User: The target is the molybdenum-pterin-binding protein from Burkholderiales.

Target sequence: MQTSARNHLQGKVHAVHDGAVNTEVVLDLGEGQHLVAIVTKDSAHRLGLAAGKSAWALVKASWPILVEGAAPATSARNTLCGTIKAVTTGAVNTEVVLGLKGGAELVVMITTGSEKTLGLKVGDAACALIKATHVILGVD

Starting minibinder sequence: SNPAEEEDRADWAEEELNFIQARIDKGEVSSRKLTKQYLGIVAQIIDQLEEMKQQTALVERLLKMGKSYFGQLKVRMAAAEAADAAANQ

Predicted starting complex, target first:
Amino acid sequence: MQTSARNHLQGKVHAVHDGAVNTEVVLDLGEGQHLVAIVTKDSAHRLGLAAGKSAWALVKASWPILVEGAAPATSARNTLCGTIKAVTTGAVNTEVVLGLKGGAELVVMITTGSEKTLGLKVGDAACALIKATHVILGVD
Amino acid sequence: SNPAEEEDRADWAEEELNFIQARIDKGEVSSRKLTKQYLGIVAQIIDQLEEMKQQTALVERLLKMGKSYFGQLKVRMAAAEAADAAANQ
Repeated sequence: MQTSARNHLQGKVHAVHDGAVNTEVVLDLGEGQHLVAIVTKDSAHRLGLAAGKSAWALVKASWPILVEGAAPATSARNTLCGTIKAVTTGAVNTEVVLGLKGGAELVVMITTGSEKTLGLKVGDAACALIKATHVILGVD
Repeated sequence: SNPAEEEDRADWAEEELNFIQARIDKGEVSSRKLTKQYLGIVAQIIDQLEEMKQQTALVERLLKMGKSYFGQLKVRMAAAEAADAAANQ
């Protein structure tokens, strides 16, 4: 699938928690890694989201925030941690590839100025912070 | 990007900036490592806000907040670096 979104993470629904207007979905990505998505109740119903269902998560590359090392306390519901596999520095933007457990990768696009502020290097431990409402869910 | 998407991203920027400022106000941002991590988070938030097509009053206010917090964190980093340099003399 060719989209402007670079990240398609396959998983299985671990839990669904209904709220008044929205539904929280916990997606199991394997290797003890989870991703929380907040979707509308209508969307959760139309997609048939229930524990055990296979689903994928789409995350645009420019939406995650990168942190070196172990994640500090933040307001983000999702923290996906791993090792920096690649840093491709452009004139304006830098593409960072974060290797997750089990071989999955997360691509994050930041400005080159922010890359310099962060000082990320290949081989460094790092985490991506992802807001639950920035996770788009789909089923096959 | 569409206006609803940018509004949601601005709302998260506000949540995160408020969270970081609250920790600064409580004296909980005391280590060099944590200060550097928050500096990087604030830098990325500023970048995301500056790239928005909808430069609303909220986004302008959040940019002022972010730049102020970035400045505060930079001062803390410079002080930590100066203290390390003095200790090594």

All structures and binding effects here are computational predictions, with no experimental measurements behind them.

What happens to affinity for the target when Q44I and D47Q are introduced into the binder?

Model: Predicted affinity falls sharply. On the binder's second helix, Gln44 rests against target Ile65 and Leu66 and hydrogen-bonds to the Leu66 backbone, while Asp47 bonds to target Thr111 and Ser114. An isoleucine side chain cannot hydrogen-bond, which may matter, but the variant cannot be placed reliably on the target and neither substitution is isolated. The starting design remains the template, the best design so far, on which variants are built.

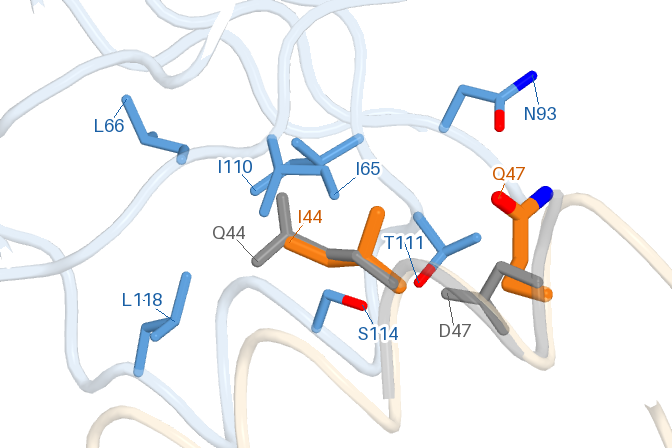
Q44I and D47Q near target Ile65, Leu66, Thr111 and Ser114, with old side chains gray, new ones orange and target residues blue. Throughout, dashed lines are the polar contacts of just the one model drawn; some don't hold up in repeat predictions, and the text doesn't count them.

User: How would G40R with E51L change the binder's engagement with the target?

Model: The pair greatly weakens predicted engagement. In the template's second helix, Gly40 grazes target Thr117 and Leu118, and Glu51 grazes target Asn93 and Thr111. Arginine may be too bulky for the space glycine leaves, though the variant yields no dependable binding geometry to confirm it.

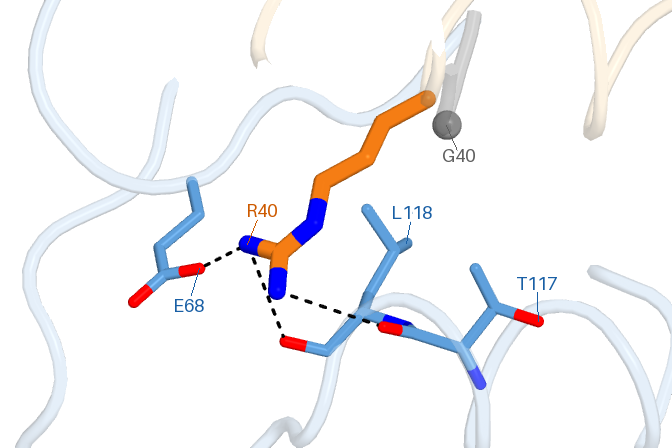
G40R beside target Glu68, Thr117 and Leu118.

User: Does F19W with D47E strengthen or weaken the complex?

Model: It weakens the modelled complex considerably. On the binder's first helix, Trp19 keeps phenylalanine's contacts with target Ala73 and Thr74 and adds Ser75. Binder Glu47 still bonds to target Thr111 and Ser114, and also reaches the Ser114 backbone. These contacts do not explain the loss.

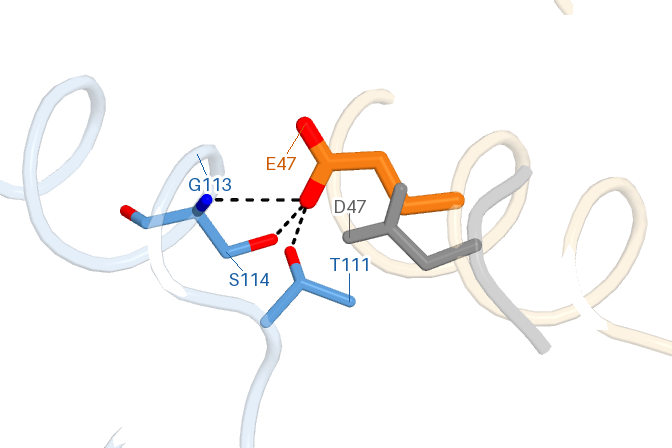
D47E beside target Thr111, Gly113 and Ser114.

User: Evaluate D11F with F19P: better binder, worse binder, or equivalent?

Model: A worse binder, by prediction. Binder Asp11 only brushes target Lys131, and Phe11 finds no stable partner. Pro19 gives up target Ala73 and Thr74, while binder Glu16, Gln37 and Tyr38 lose contacts along the same loop. Proline may distort the first helix, though its effect cannot be separated from that of D11F.

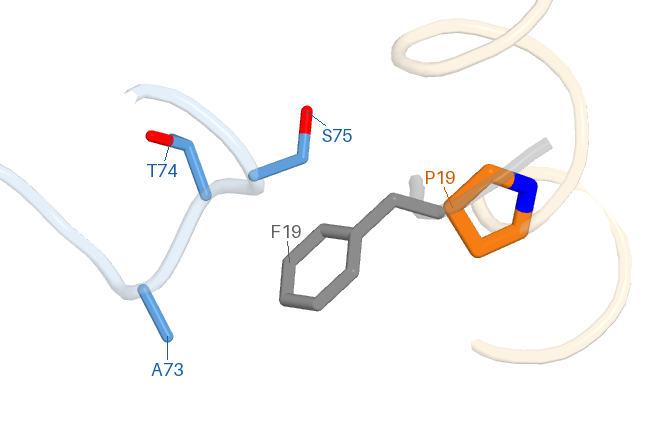
F19P beside target Ala73, Thr74 and Ser75.

User: What happens to affinity with W12L and D47Q?

Model: Computed affinity falls steeply. Trp12, on the binder's first helix, nestles among target Ile65, Ala76, Leu129, Lys131 and His134 and hydrogen-bonds to Ser75. Leucine retains only Lys131. Binder Gln47 touches target Thr111 but lacks aspartate's hydrogen bonds. Either substitution could be costly.

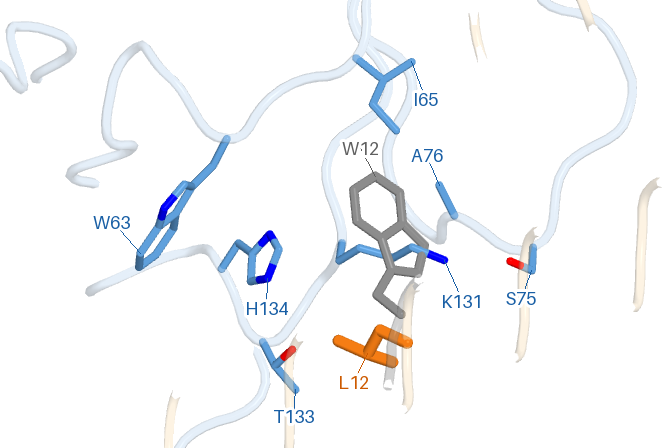
W12L among target Ile65, Ser75, Ala76, Lys131 and His134.

User: How would W12F change engagement?

Model: It strengthens predicted engagement, and this variant becomes the template. Phe12 stays against target Ile65, Ala76, Lys131 and His134, giving up Leu129 and the Ser75 bond. Binder Glu16, Phe19 and Arg23 gain contacts with target Thr74, Ser75 and Ala73, respectively, while binder Leu34 leaves target Pro72 and binder Lys36 loses its bond to target Leu118. The smaller ring may let the first helix settle better against the target loop.

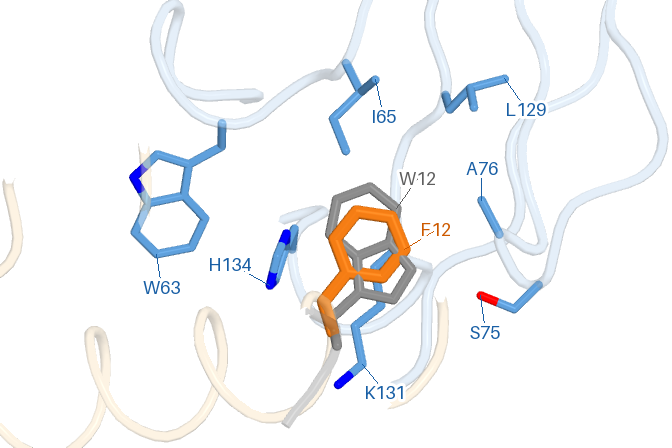
W12F among target Ile65, Ala76, Leu129, Lys131 and His134.

User: Does R9I strengthen or weaken the complex?

Model: It is predicted to do neither, so the template keeps Arg9. Both side chains lean on target Trp63 from the first helix, suggesting that this contact needs no charge. Binder Asp8 loses its salt bridge to target Lys131 and its bond to Thr133 without evident net cost.

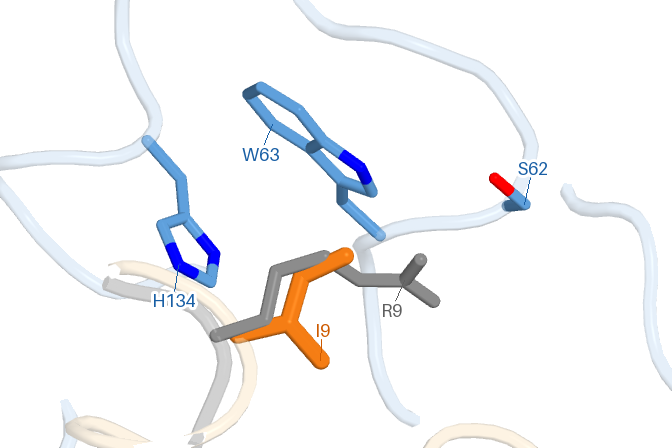
R9I beside target Ser62, Trp63 and His134.

User: Evaluate Q44N: better, worse, or equivalent?

Model: A much worse binder is predicted. Asn44 keeps the hydrogen bond to the target's Leu66 backbone and adds one to Ser114, but loses glutamine's packing against Ile65, Leu66 and Ile110. Contacts also shift along the binder's first helix. Glutamine's extra length probably lets it pack and bond at once.

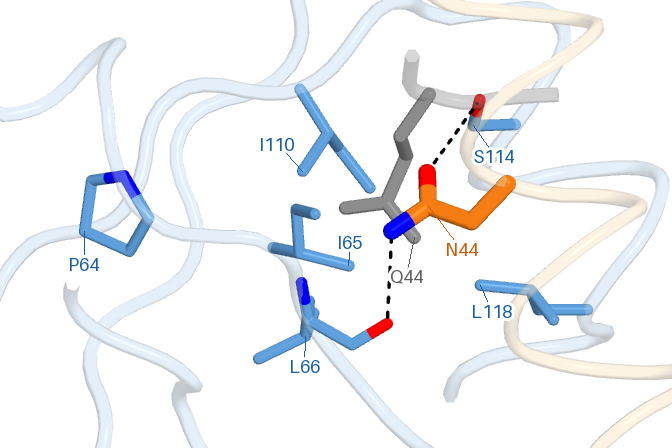
Q44N among target Ile65, Leu66, Ile110 and Ser114.

User: What happens to affinity when L34F is introduced?

Model: Predicted affinity drops a long way. Leu34, on the binder's second helix, only skims target Pro72, and phenylalanine makes fuller contact. However, binder Glu16 and Gln48 lose hydrogen bonds to target Thr74 and Trp63, respectively, although binder Asp8 gains one to target His134. The larger ring may nudge the binder out of position.

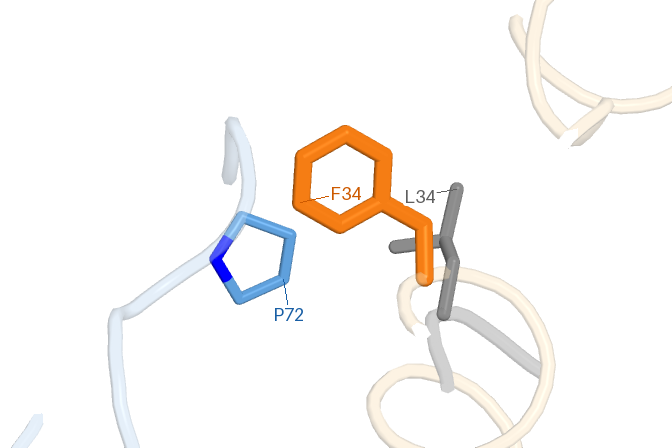
L34F beside target Pro72.

User: How would R23A change engagement?

Model: It weakens modelled engagement. Arg23 reaches from the binder's first helix to target Ala73, a contact alanine does not keep. Binder Glu16 also leaves target Thr74 and bonds to the Ala76 backbone. The long side chain may help steady the helix along this loop.

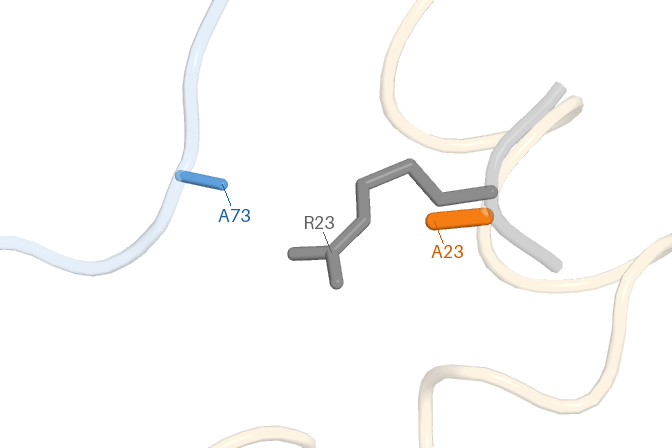
R23A beside target Ala73.

User: Does E16M strengthen or weaken the complex?

Model: It strengthens the predicted complex and joins W12F in the template. On the binder's first helix, Glu16 hydrogen-bonds to target Thr74 and Ser75, whereas methionine simply lies against Thr74. Binder Leu34 and Lys36 regain target Pro72 and Leu118, and the binder's Asp8 backbone bonds to target Lys131, though binder Arg23 leaves target Ala73. Methionine may avoid the cost of partly burying a charge.

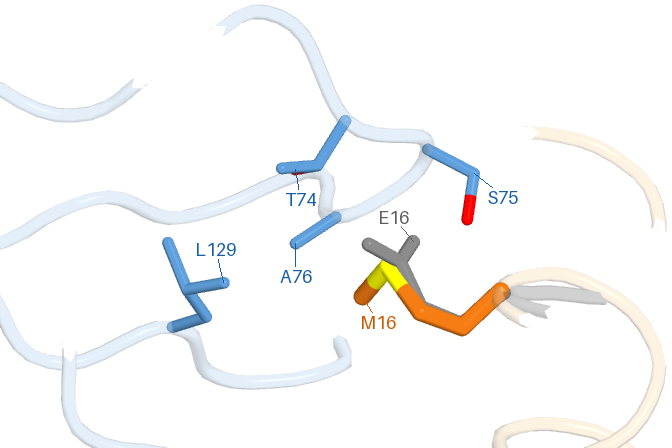
E16M beside target Thr74, Ser75, Ala76 and Leu129.

User: Evaluate Q37M: better, worse, or equivalent?

Model: Far worse in the predictions. Methionine preserves the second helix's contact with target Val67 and Pro72, but cannot reproduce glutamine's hydrogen bonds to the backbone of target Glu68 and Ala70. Those bonds probably help align the binder, since its Phe12, Phe19 and Leu34 also lose contacts.

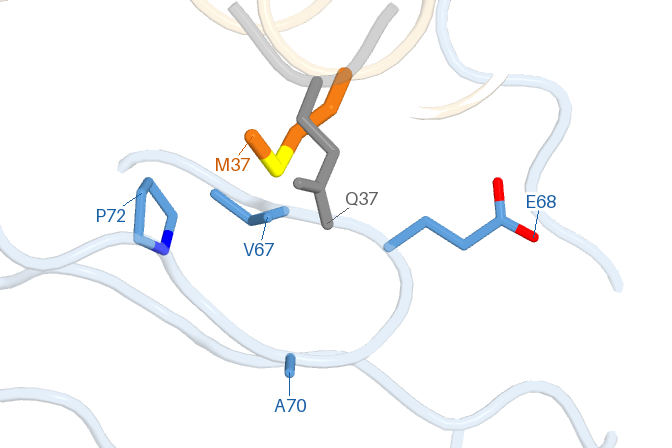
Q37M among target Val67, Glu68, Ala70 and Pro72.

User: What happens to affinity with F12Y?

Model: Expected affinity falls sharply. Tyr12 keeps target Lys131 and His134 but loses Ile65 and Ala76. The added hydroxyl may fit poorly against these nonpolar residues and displace the ring.

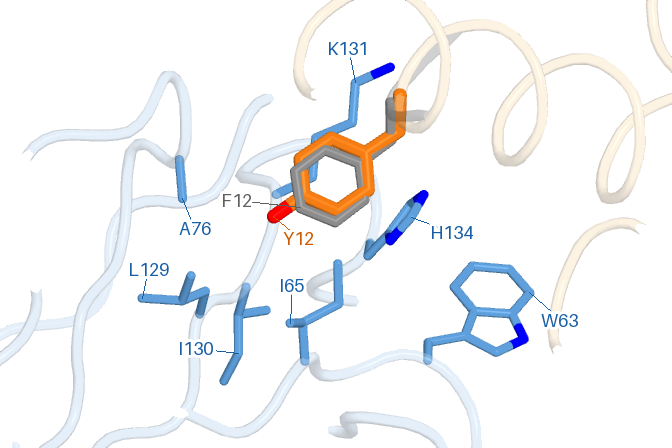
F12Y among target Ile65, Ala76, Lys131 and His134.

User: How would F19L change engagement?

Model: It weakens computed engagement. Binder Phe19 spans target Ala73, Thr74 and Ser75, while leucine reaches only Thr74. A flat ring seems to cover this loop better, although the variant containing Trp19 gives no support for going larger.

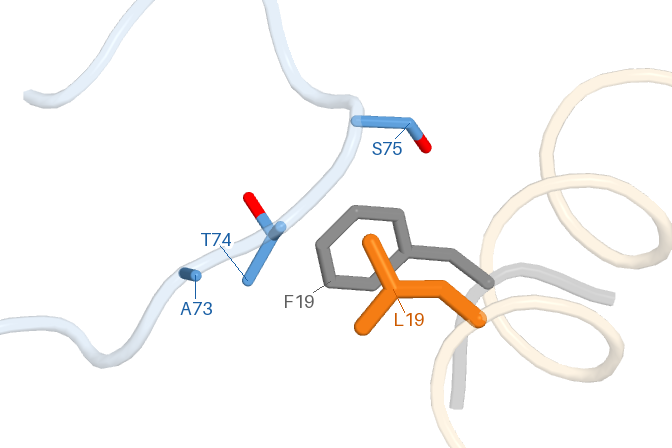
F19L beside target Ala73, Thr74 and Ser75.

User: Does E5Y with R9F strengthen or weaken the complex?

Model: It greatly weakens the predicted complex. Early in the binder's first helix, Tyr5 still touches target Trp63 but forfeits glutamate's salt bridge with Lys60. Binder Phe9 loses arginine's contact with target Trp63 and merely brushes Ile65 and His134. Binder Phe12, Lys36 and Leu39 also lose contacts. Either substitution could be responsible.

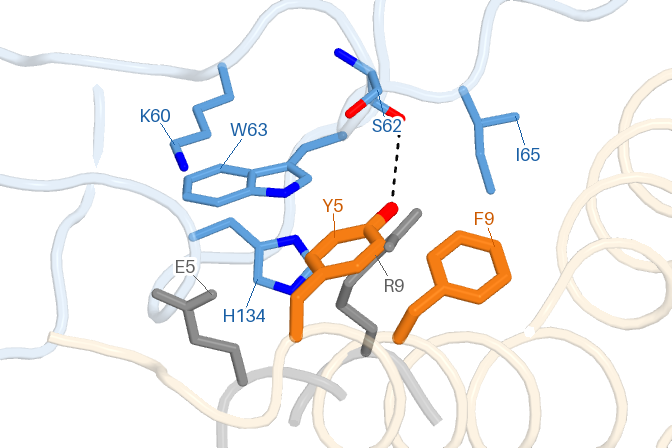
E5Y and R9F near target Lys60, Trp63, Ile65 and His134.

User: Evaluate D8S with A43H: better, worse, or equivalent?

Model: A better binder is predicted, and both substitutions enter the template. On the binder's first helix, Ser8 trades aspartate's links to target Lys131 and Thr133 for hydrogen bonds to His134. On the second, Ala43 hardly reaches the target helix opposite, whereas His43 lies against its Gly113, Ser114 and Thr117 and bonds to Thr117. Binder Arg9 gains a bond to the target's Ser62 backbone, and binder Gln48 loses one to target Trp63. Histidine may fill unused space, but neither substitution can take the credit alone.

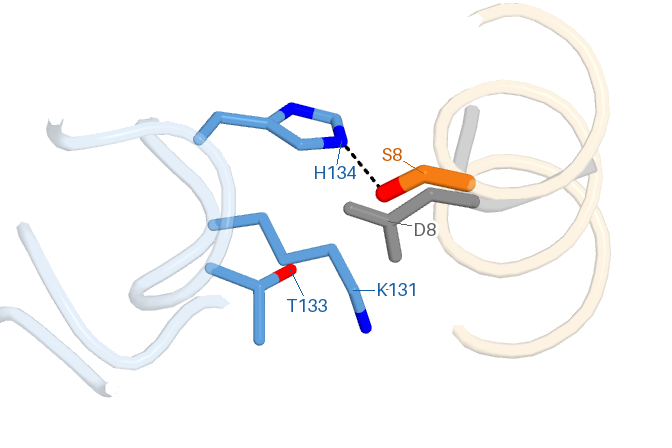
D8S beside target Lys131, Thr133 and His134.

User: What happens to affinity when A82K is introduced?

Model: Predicted affinity holds steady, and the template is unchanged. This position is on the binder's third helix, where neither alanine nor lysine makes lasting contact with the target.

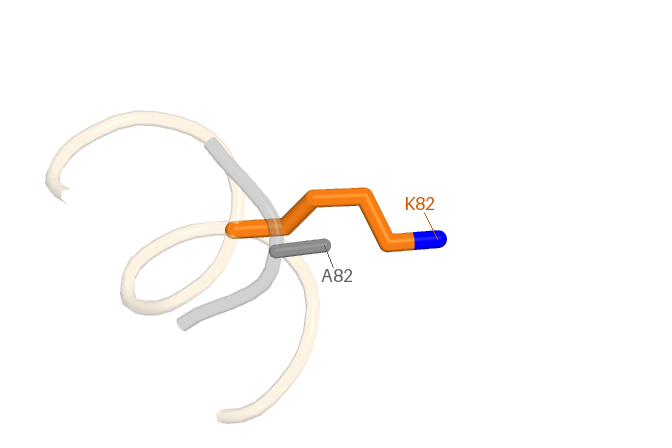
A82K, with no target residue close enough to be drawn.

User: How would S68K change engagement?

Model: It leaves modelled engagement about the same and is not carried forward. Binder Ser68 also sits on the third helix, and neither it nor lysine engages the target consistently.

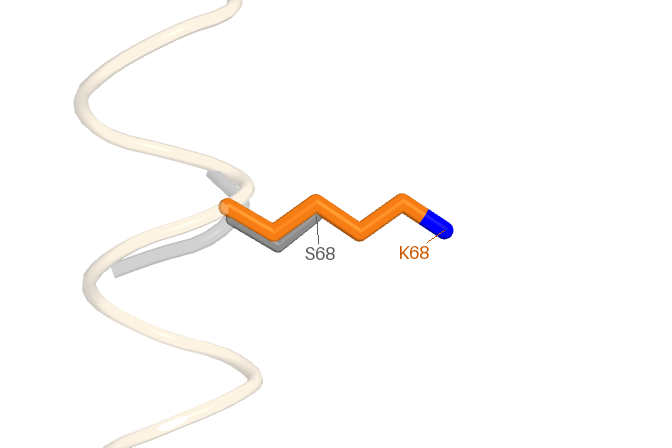
S68K, with no target residue near enough to show.

User: Does Y38L strengthen or weaken the complex?

Model: It weakens the computed complex. Tyr38, on the binder's second helix, rests on target Pro72 and hydrogen-bonds to the Ala73 backbone. Leucine does neither, and binder Phe19, Gln37 and Ile41 lose contacts too. Tyrosine's combination of ring and hydroxyl appears well suited to this loop.

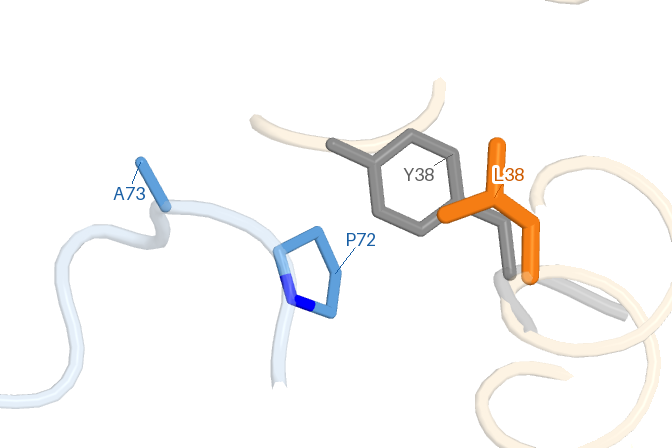
Y38L beside target Pro72 and Ala73.

User: Which design comes out best overall?

Model: The template carrying D8S, W12F, E16M and A43H, which is predicted to bind far better than the starting design.

Its sequence: SNPAEEESRADFAEEMLNFIQARIDKGEVSSRKLTKQYLGIVHQIIDQLEEMKQQTALVERLLKMGKSYFGQLKVRMAAAEAADAAANQ

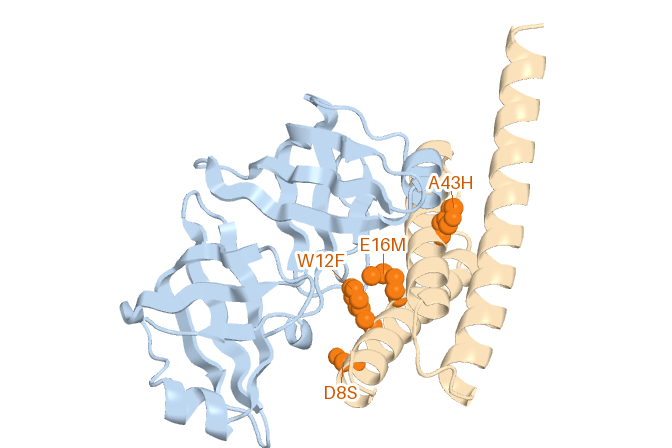
The final complex, with the target pale blue, the binder pale orange and the side chains that differ from the start as orange spheres.

User: What does this target want from a binder?

Model: The predictions favor an interface carried by the binder's first two helices. On the first, they favor phenylalanine at 12 against target Ile65 and Ala76, with methionine at 16 and phenylalanine at 19 along the target loop around Thr74. Binder Glu5 pairs with target Lys60, and position 9 accepts arginine or isoleucine.

On the second helix, they favor side chains that both pack and hydrogen-bond to the target's backbone: Gln37, Tyr38 and Gln44. Binder Ile41 and Ile45 cover target Ile65, though no variant tests them. Binder Asp47 bonds to target Thr111 and Ser114, and every variant replacing it fares much worse, always alongside another substitution. Binder Ser8 and His43 are favored as a pair.

The predictions argue against tyrosine at binder position 12, leucine at 19 or 38, alanine at 23, phenylalanine at 34, methionine at 37 and asparagine at 44. Nonpolar replacements need judging site by site: methionine is favored in place of the charged Glu16, but disfavored in place of the neutral Gln37, even though both substitutions give up hydrogen bonds.